Target, an MPN domain-containing protein from Paenibacillus: MTAFQGNLQPIKLNASVQQALGKHMLTCYPHEACGVLLGAAAAGGMRIDRYLPMRNVAPDPLHAFVPDPQEWVAALYLKPAPVGIFHSHPHTAPWPSSADIRGLSSLGAEFQVYLIGSPGLSSSAPRLNGFLIGRHLDANGKPSCTLLQSTLTLC

Starting design, a 91-residue minibinder: MTDDDRERAEIAAALRGAPPAYLSAWIDALSAVIAELDPEEDEEIFRDLSSVRDALVAVRDGRTPEIRLDSRLERRLFRTIAFPFGQLVGN

This is the structural model for those sequences.
């Protein structure tokens, strides 16, 4: 990830989505939670209206996520269409891993928002970071994707 | 070779390398969604999902898949299946 974005557009998140993300992370612990985000572009950013939790069917769900294929396919027909993806890091800080970056190329261009969370445990509050998916050409002219941290704004 | 021809070849190669159990899971998922659609009311979605499912079945059966990239939905599904985010399921 090499791109610098001085002032990125915010990701606007309502309280019900924040609550659903928190609940899903706790329900899945110690496994990674995952799902898709519904919303739309709005003045000054991306607005997220709904979170759809999905089963994590990864072979190693402690350290990876693969959304359930049937739920994934069904989500593609929703209105509004998915604009983002979420997963949790149950054991580490909510920052993208190299595996997370490599997985970005699997997402269609309609996906613009990436949220990563860490669950709140007994003495800790949950943490949530928001990223925009940047798509560009690298120095060799090949497609490349990055995560660009943006501000989460409660609305 | 066109950009679409290159993309079709890339997808076909990736699908041929996928574990059979992985392909079967996607085939089952697509079939379940297709079963809930009305072919007349949901004609475009039905066609696109059936196109993707049929291509996966062809690969699983050792046949040459038809990779149709006519709609955004088809392209999105083929790319998700061929180049999954996260870890691949083993054999």
């Amino acid at each position: 990830m090499t791109a610098f974005q001085g002032n990125l557009q915010p990701i606007k998140l309502n309280a019900s989505v924040q609550q659903a993300l928190g609940k899903h992370m706790l329900t899945c612990y110690p496994h990674e939670a995952c799902g898709v985000l519904l919303g739309a572009a709005a003045a000054g950013g991306m607005r997220i209206d709904r979170y759809l939790p999905m089963r994590n069917v990864a072979p190693d769900p402690l350290h990876a996520f693969v959304p359930d294929p049937q739920e994934w396919v069904a989500a593609l027909y929703l209105k509004p269409a998915p604009v983002g993806i979420f997963h949790s890091h149950p054991h580490t800080a909510p920052w993208p891993s190299s595996a997370d970056i490599r997985g970005l190329s699997s997402l269609g261009a309609e996906f613009q928002v990436y949220l990563i969370g860490s669950p709140g445990l007994s003495s800790s509050a949950p943490r949530l970071n928001g990223f925009l998916i940047g798509r560009h050409l690298d120095a060799n002219g090949k497609p490349s994707c990055t995560l660009l941290q943006s501000t989460l704004t409660l609305c | 070779m066109t950009d679409d021809d290159r993309e079709r070849a890339e997808i076909a190669a990736a699908l041929r390398g996928a574990p059979p159990a992985y392909l079967s899971a996607w085939i089952d998922a697509l079939s379940a969604v297709i079963a809930e659609l009305d072919p007349e009311e949901d004609e475009e979605i039905f066609r696109d999902l059936s196109s993707v499912r049929d291509a996966l079945v062809a690969v699983r059966d050792g046949r040459t898949p038809e990779i149709r990239l006519d709609s955004r939905l088809e392209r999105r599904l083929f790319r998700t299946i061929a180049f999954p985010f996260g870890q691949l399921v083993g054999n």

The site centred on a target helix bearing Pro69, Gln70, Trp72, Val73, Leu76 and Tyr77. It also took in the preceding loop, with Pro59, Phe65, Val66 and Pro67, the strand residue Ile85, and the stretch from Gly103 to Phe111. Much of this surface was hydrophobic, with polar partners available in Ser105, Ser106, Glu110 and the backbone.

All structures and outcomes here were computed from predictions of the binding interface, and none was measured.

## Round 1: L49K

In terms of predicted binding, L49K in binder helix 3 was a step backward from the starting design, the first incumbent. Neither version could be placed reliably on the target, so contacts could not explain the result. Lysine may have put a charge where a nonpolar side chain was needed.

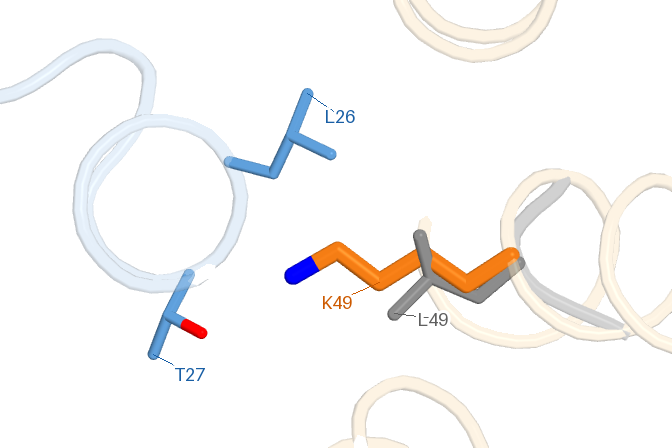
L49K with target Leu26 and Thr27, the old binder laid onto the new pose; the old side chain is gray, the new one orange and the target's residues blue. These views use one predicted model apiece and draw its polar contacts as dashes; some don't hold up in repeat predictions, and the text doesn't count them.

## Round 2: A29F

The A29F edit in binder helix 2 seemed to hurt predicted binding. It swapped a methyl group for a bulky aromatic ring, but the binder's position was uncertain before and after, so no particular clash could be blamed.

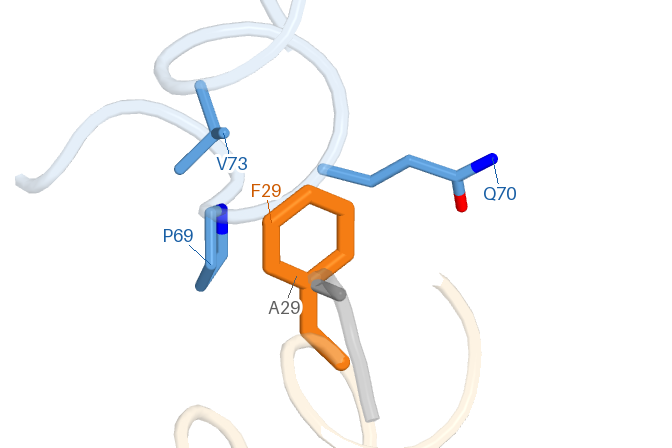
A29F with target Pro69, Gln70 and Val73.

## Round 3: L73F

Judged against the incumbent, the L73F variant's modelled hold on the target was neither firmer nor looser. This position in binder helix 4 stayed hydrophobic, and the docking stayed too doubtful to show whether the ring fitted. The edit was not kept.

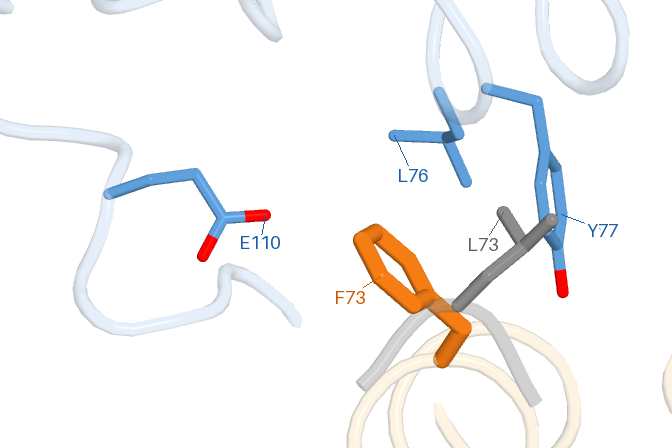
L73F with target Leu76, Tyr77 and Glu110.

## Round 4: F85R

For computed binding, F85R was a step down from the incumbent. It replaced an aromatic ring in the binder's C-terminal loop with a flexible, charged side chain. Lost hydrophobic surface was a plausible cause, though neither model gave dependable contacts.

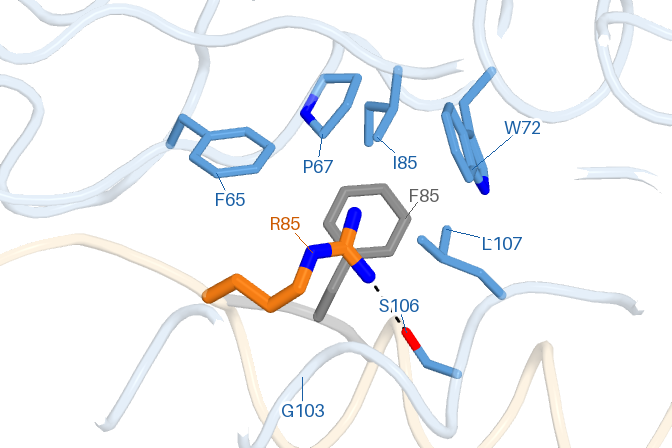
F85R with target Phe65, Pro67, Trp72, Ile85, Ser106 and Leu107.

## Round 5: R76K

The R76K edit in binder helix 4 appeared to weaken predicted binding. Lysine kept the positive charge while giving up arginine's broad hydrogen-bonding group. With the placement of both versions unresolved, the reason remained open.

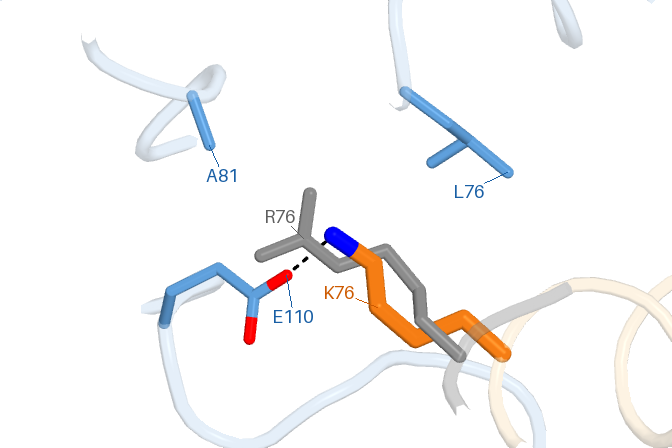
R76K with target Leu76, Ala81 and Glu110.

## Round 6: A29D

Against the incumbent, the A29D variant was predicted to hold the target more loosely. Aspartate is generally a poorer helix former than alanine and may have unsettled binder helix 2, but there were no trustworthy contacts to examine.

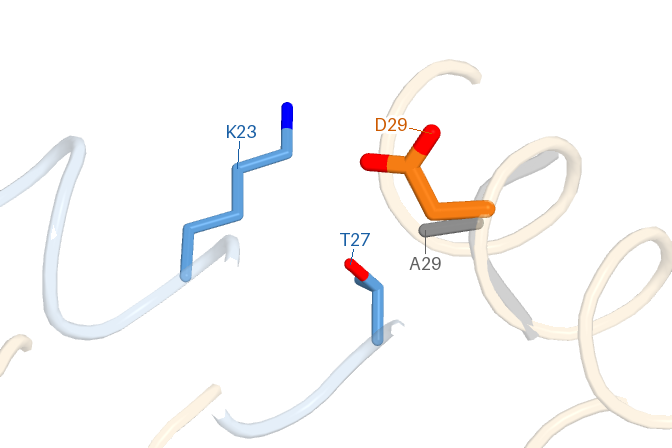
A29D with target Lys23 and Thr27, the old binder laid onto the new pose.

## Round 7: A29N

In modelled binding, A29N was a step backward from the incumbent, and the docking was again uncertain. Since asparagine resembles aspartate in size but is neutral, charge alone seemed unlikely to explain the losses at this binder position.

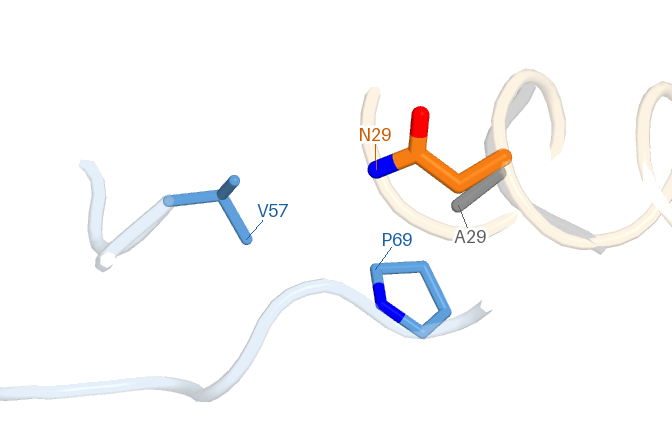
A29N with target Val57 and Pro69, the old binder laid onto the new pose.

## Round 8: I45L

The I45L edit in binder helix 3 seemed to harm computed binding. It preserved size and hydrophobicity and moved only the side chain's branch point. Shape may therefore have mattered, although neither complex was defined well enough to show how.

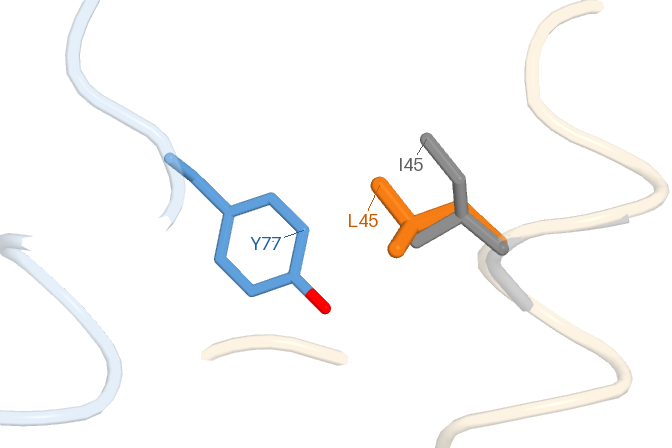
I45L with target Tyr77, the old binder laid onto the new pose.

## Round 9: Q87M

The Q87M variant's predicted hold was looser than the incumbent's. A polar amide in the binder's C-terminal loop became a nonpolar, similarly flexible chain. The binder still lacked a settled position, leaving the loss unexplained and the starting design in place.

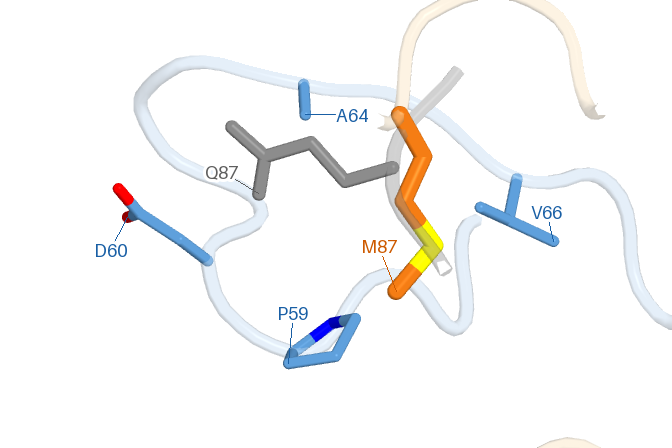
Q87M with target Pro59, Asp60, Ala64 and Val66.

## Round 10: A29E

In terms of expected binding, A29E was a setback relative to the incumbent. No reliable contacts emerged, but aromatic, neutral polar and acidic replacements had now all fared worse than binder Ala29. All were larger than alanine, which suggested limited room there.

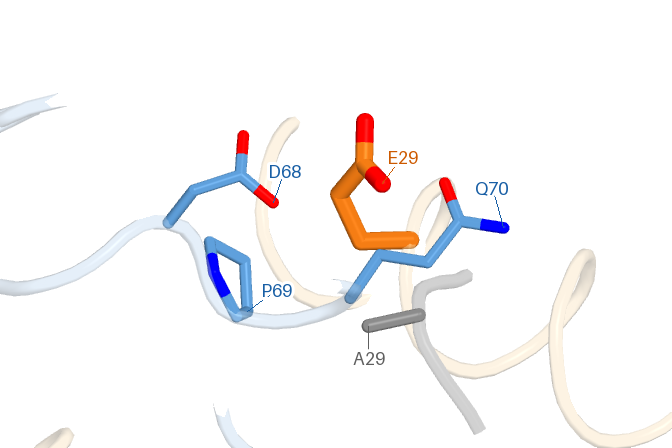
A29E with target Asp68, Pro69 and Gln70.

## Round 11: A25I

The A25I edit seemed to help predicted binding greatly, and the variant became the incumbent. Where the alanine version had no dependable placement, this one docked credibly, with Ile25 of binder helix 2 resting against target Pro69.

Proline's ring offers a nonpolar surface well suited to a branched hydrocarbon side chain. The longer reach of isoleucine may have helped fix the helix against it, favoring one orientation for the whole binder.

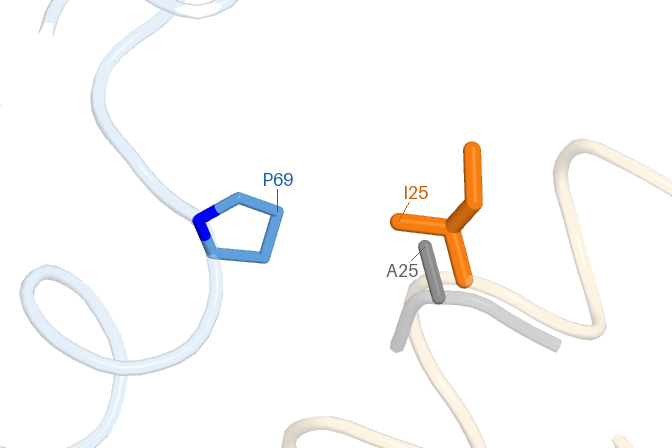
A25I with target Pro69.

## Round 12: Q87P

Judged against the A25I incumbent, the Q87P variant's modelled hold was far firmer, and A25I/Q87P was carried forward. Binder Gln87 had only grazed target Pro59 and Val66, and Pro87 did the same, so the contacts did not account for the gain.

Proline restricts the backbone and may have held the binder's C-terminal loop in a shape suited to the site. That reading would fit the lack of benefit from flexible methionine, though Q87M was tried in a different background.

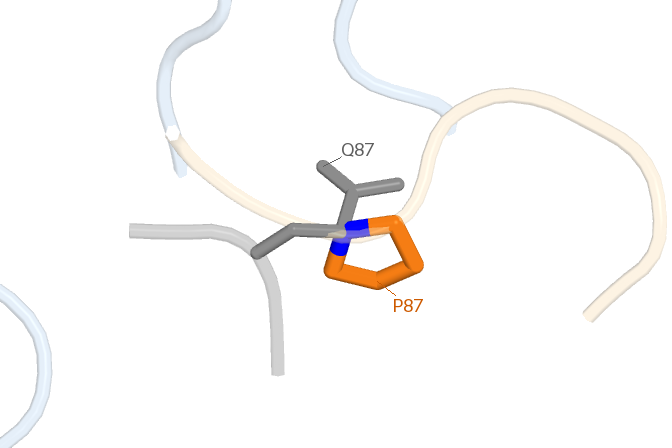
Q87P, the old binder laid onto the new pose, with no target residue near enough to be drawn.

## Round 13: F85W

In predicted binding, F85W was a step backward from the incumbent. Binder Phe85 had nestled among target Phe65, Pro67, Trp72, Ile85, Ser106 and Leu107, while its backbone hydrogen-bonded to Ser106. Tryptophan still met target Pro67, Trp72, Ser106 and Leu107, but lost Phe65, Ile85 and the hydrogen bond. The larger ring system probably could not seat as fully in this mostly hydrophobic pocket.

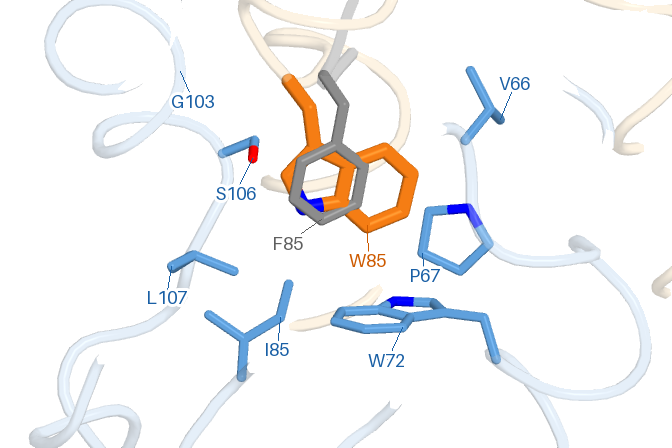
F85W with target Val66, Pro67, Trp72, Ile85, Ser106 and Leu107.

## Round 14: F85R

The F85R edit, now made on A25I/Q87P, again seemed to hurt computed binding. Arginine gave up phenylalanine's pocket contacts and backbone hydrogen bond, and merely brushed target Arg102 and Gly103. The binder also shifted: its Ile25 left target Pro69, its Trp26 left target Trp72, and its Arg76 lost a hydrogen bond to the backbone of target Leu76.

Burying a charge among nonpolar groups is costly, which probably kept arginine out of the pocket. The losses elsewhere suggested that Phe85, which was retained, anchored the binder's overall position.

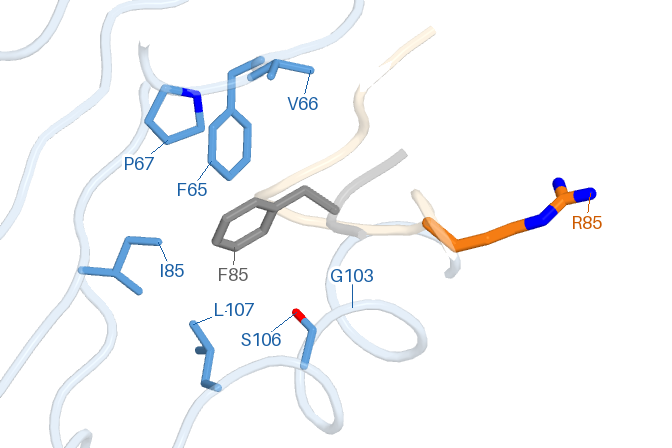
F85R with target Phe65, Pro67, Ile85, Gly103, Ser106 and Leu107.

## Round 15: R76Q

Compared with the incumbent, the R76Q variant was predicted to hold the target far more firmly, and the edit was kept. Binder Arg76 had lain against target Leu76 and Glu110, with a hydrogen bond to the Leu76 backbone and a salt bridge to Glu110. Gln76 gave up those polar links, hydrogen-bonded instead to the backbone of target Ser106 and Gly108, and fitted against target Leu76, Leu107 and Phe111.

A shorter, neutral amide can both donate and accept hydrogen bonds and is easier to bury than a charge. That fit apparently outweighed the salt bridge. It also agreed with the earlier lack of benefit from lysine, which remained long and charged.

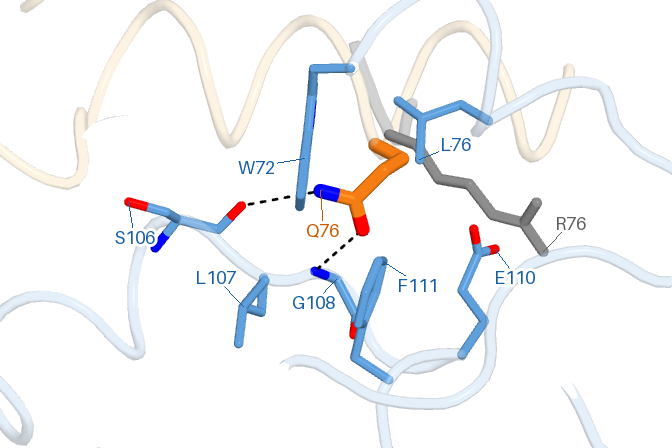
R76Q with target Leu76, Ser106, Leu107, Gly108, Glu110 and Phe111.

## Round 16: A32I

For modelled binding, A32I was neither a gain nor a loss relative to the new incumbent. Alanine and isoleucine at this position in binder helix 2 both lay against target Gln70. The added bulk found no new partner and presumably gained little beside a polar side chain, so alanine stayed.

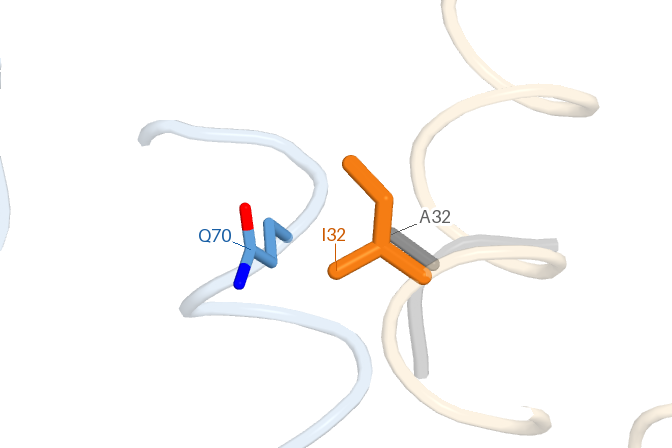
A32I with target Gln70.

## Round 17: R79A

The R79A edit seemed to do essentially nothing to predicted binding and was not kept. Arg79 in binder helix 4 had hydrogen-bonded to the backbone of target Ser105, whereas alanine only skimmed Ser105 and Ser106. The bond may have done little more than repay the cost of ordering a long side chain and displacing water.

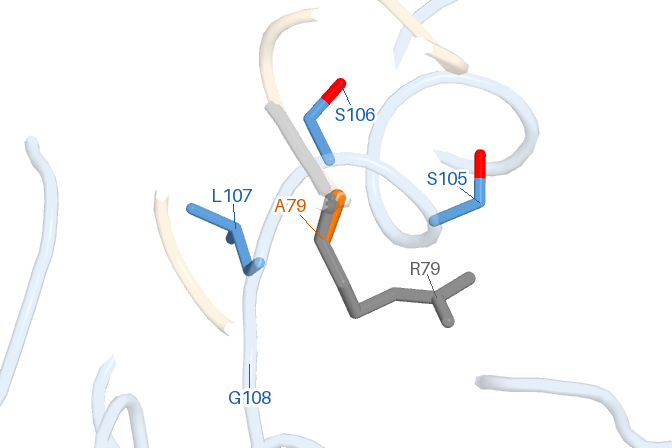
R79A with target Ser105, Ser106, Leu107 and Gly108.

## Round 18: L37I

The L37I variant's computed hold was about as firm as the incumbent's. Leu37, in a binder loop, had made only glancing contact with target Tyr77, and isoleucine sat more closely against it. Why this brought no gain was unclear from the contacts, and leucine was retained.

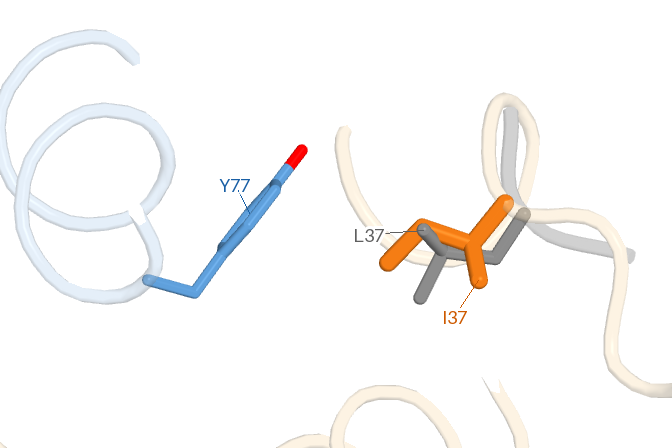
L37I with target Tyr77.

## The resulting design

The best design overall was A25I/R76Q/Q87P, which ranked far above the start in predicted binding and had a confidently modelled interface.

Its sequence: MTDDDRERAEIAAALRGAPPAYLSIWIDALSAVIAELDPEEDEEIFRDLSSVRDALVAVRDGRTPEIRLDSRLERQLFRTIAFPFGPLVGN

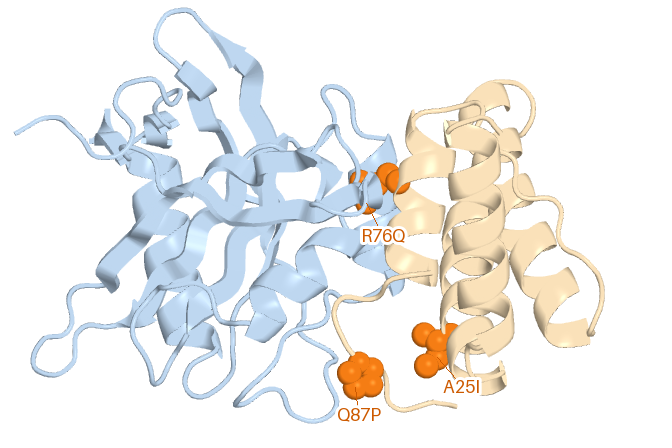
The whole final complex, with the target pale blue, the binder pale orange and the side chains of A25I/R76Q/Q87P as orange spheres.

## What this target wants

The predictions favored phenylalanine at binder position 85, filling the pocket formed around target Phe65, Pro67, Trp72, Ile85 and Leu107. At binder position 76 they favored a neutral amide that reached the backbone of target Ser106 and Gly108. They also preferred proline at binder position 87, which ended up against target Pro59, and isoleucine at 25. The contact of Ile25 with target Pro69 was not evident in the final model, so its benefit may have been partly indirect.

Along the target helix, the favored design presented a nonpolar face. Binder Trp26 covered target Pro69, Trp72 and Val73, and the small binder Ala29 fitted against target Pro69 and Gln70. Binder Leu30, Val33, Ile45, Leu49, Leu73 and Leu77 together covered target Val73, Leu76 and Tyr77. Polar support came from binder Thr80, hydrogen-bonded to target Trp72 and Ser106, the backbone of binder Phe83, bonded to target Ser106, and binder Arg72, paired with target Glu110. Many of these positions were never edited, so their roles rested on the model alone.

The predictions argued against larger side chains at binder position 29, lysine at 49, leucine at 45 and methionine at 87, although those comparisons lacked reliable docking. The clearer choices to avoid were tryptophan or arginine at binder position 85 and a long, positively charged side chain at 76, even with target Glu110 within reach.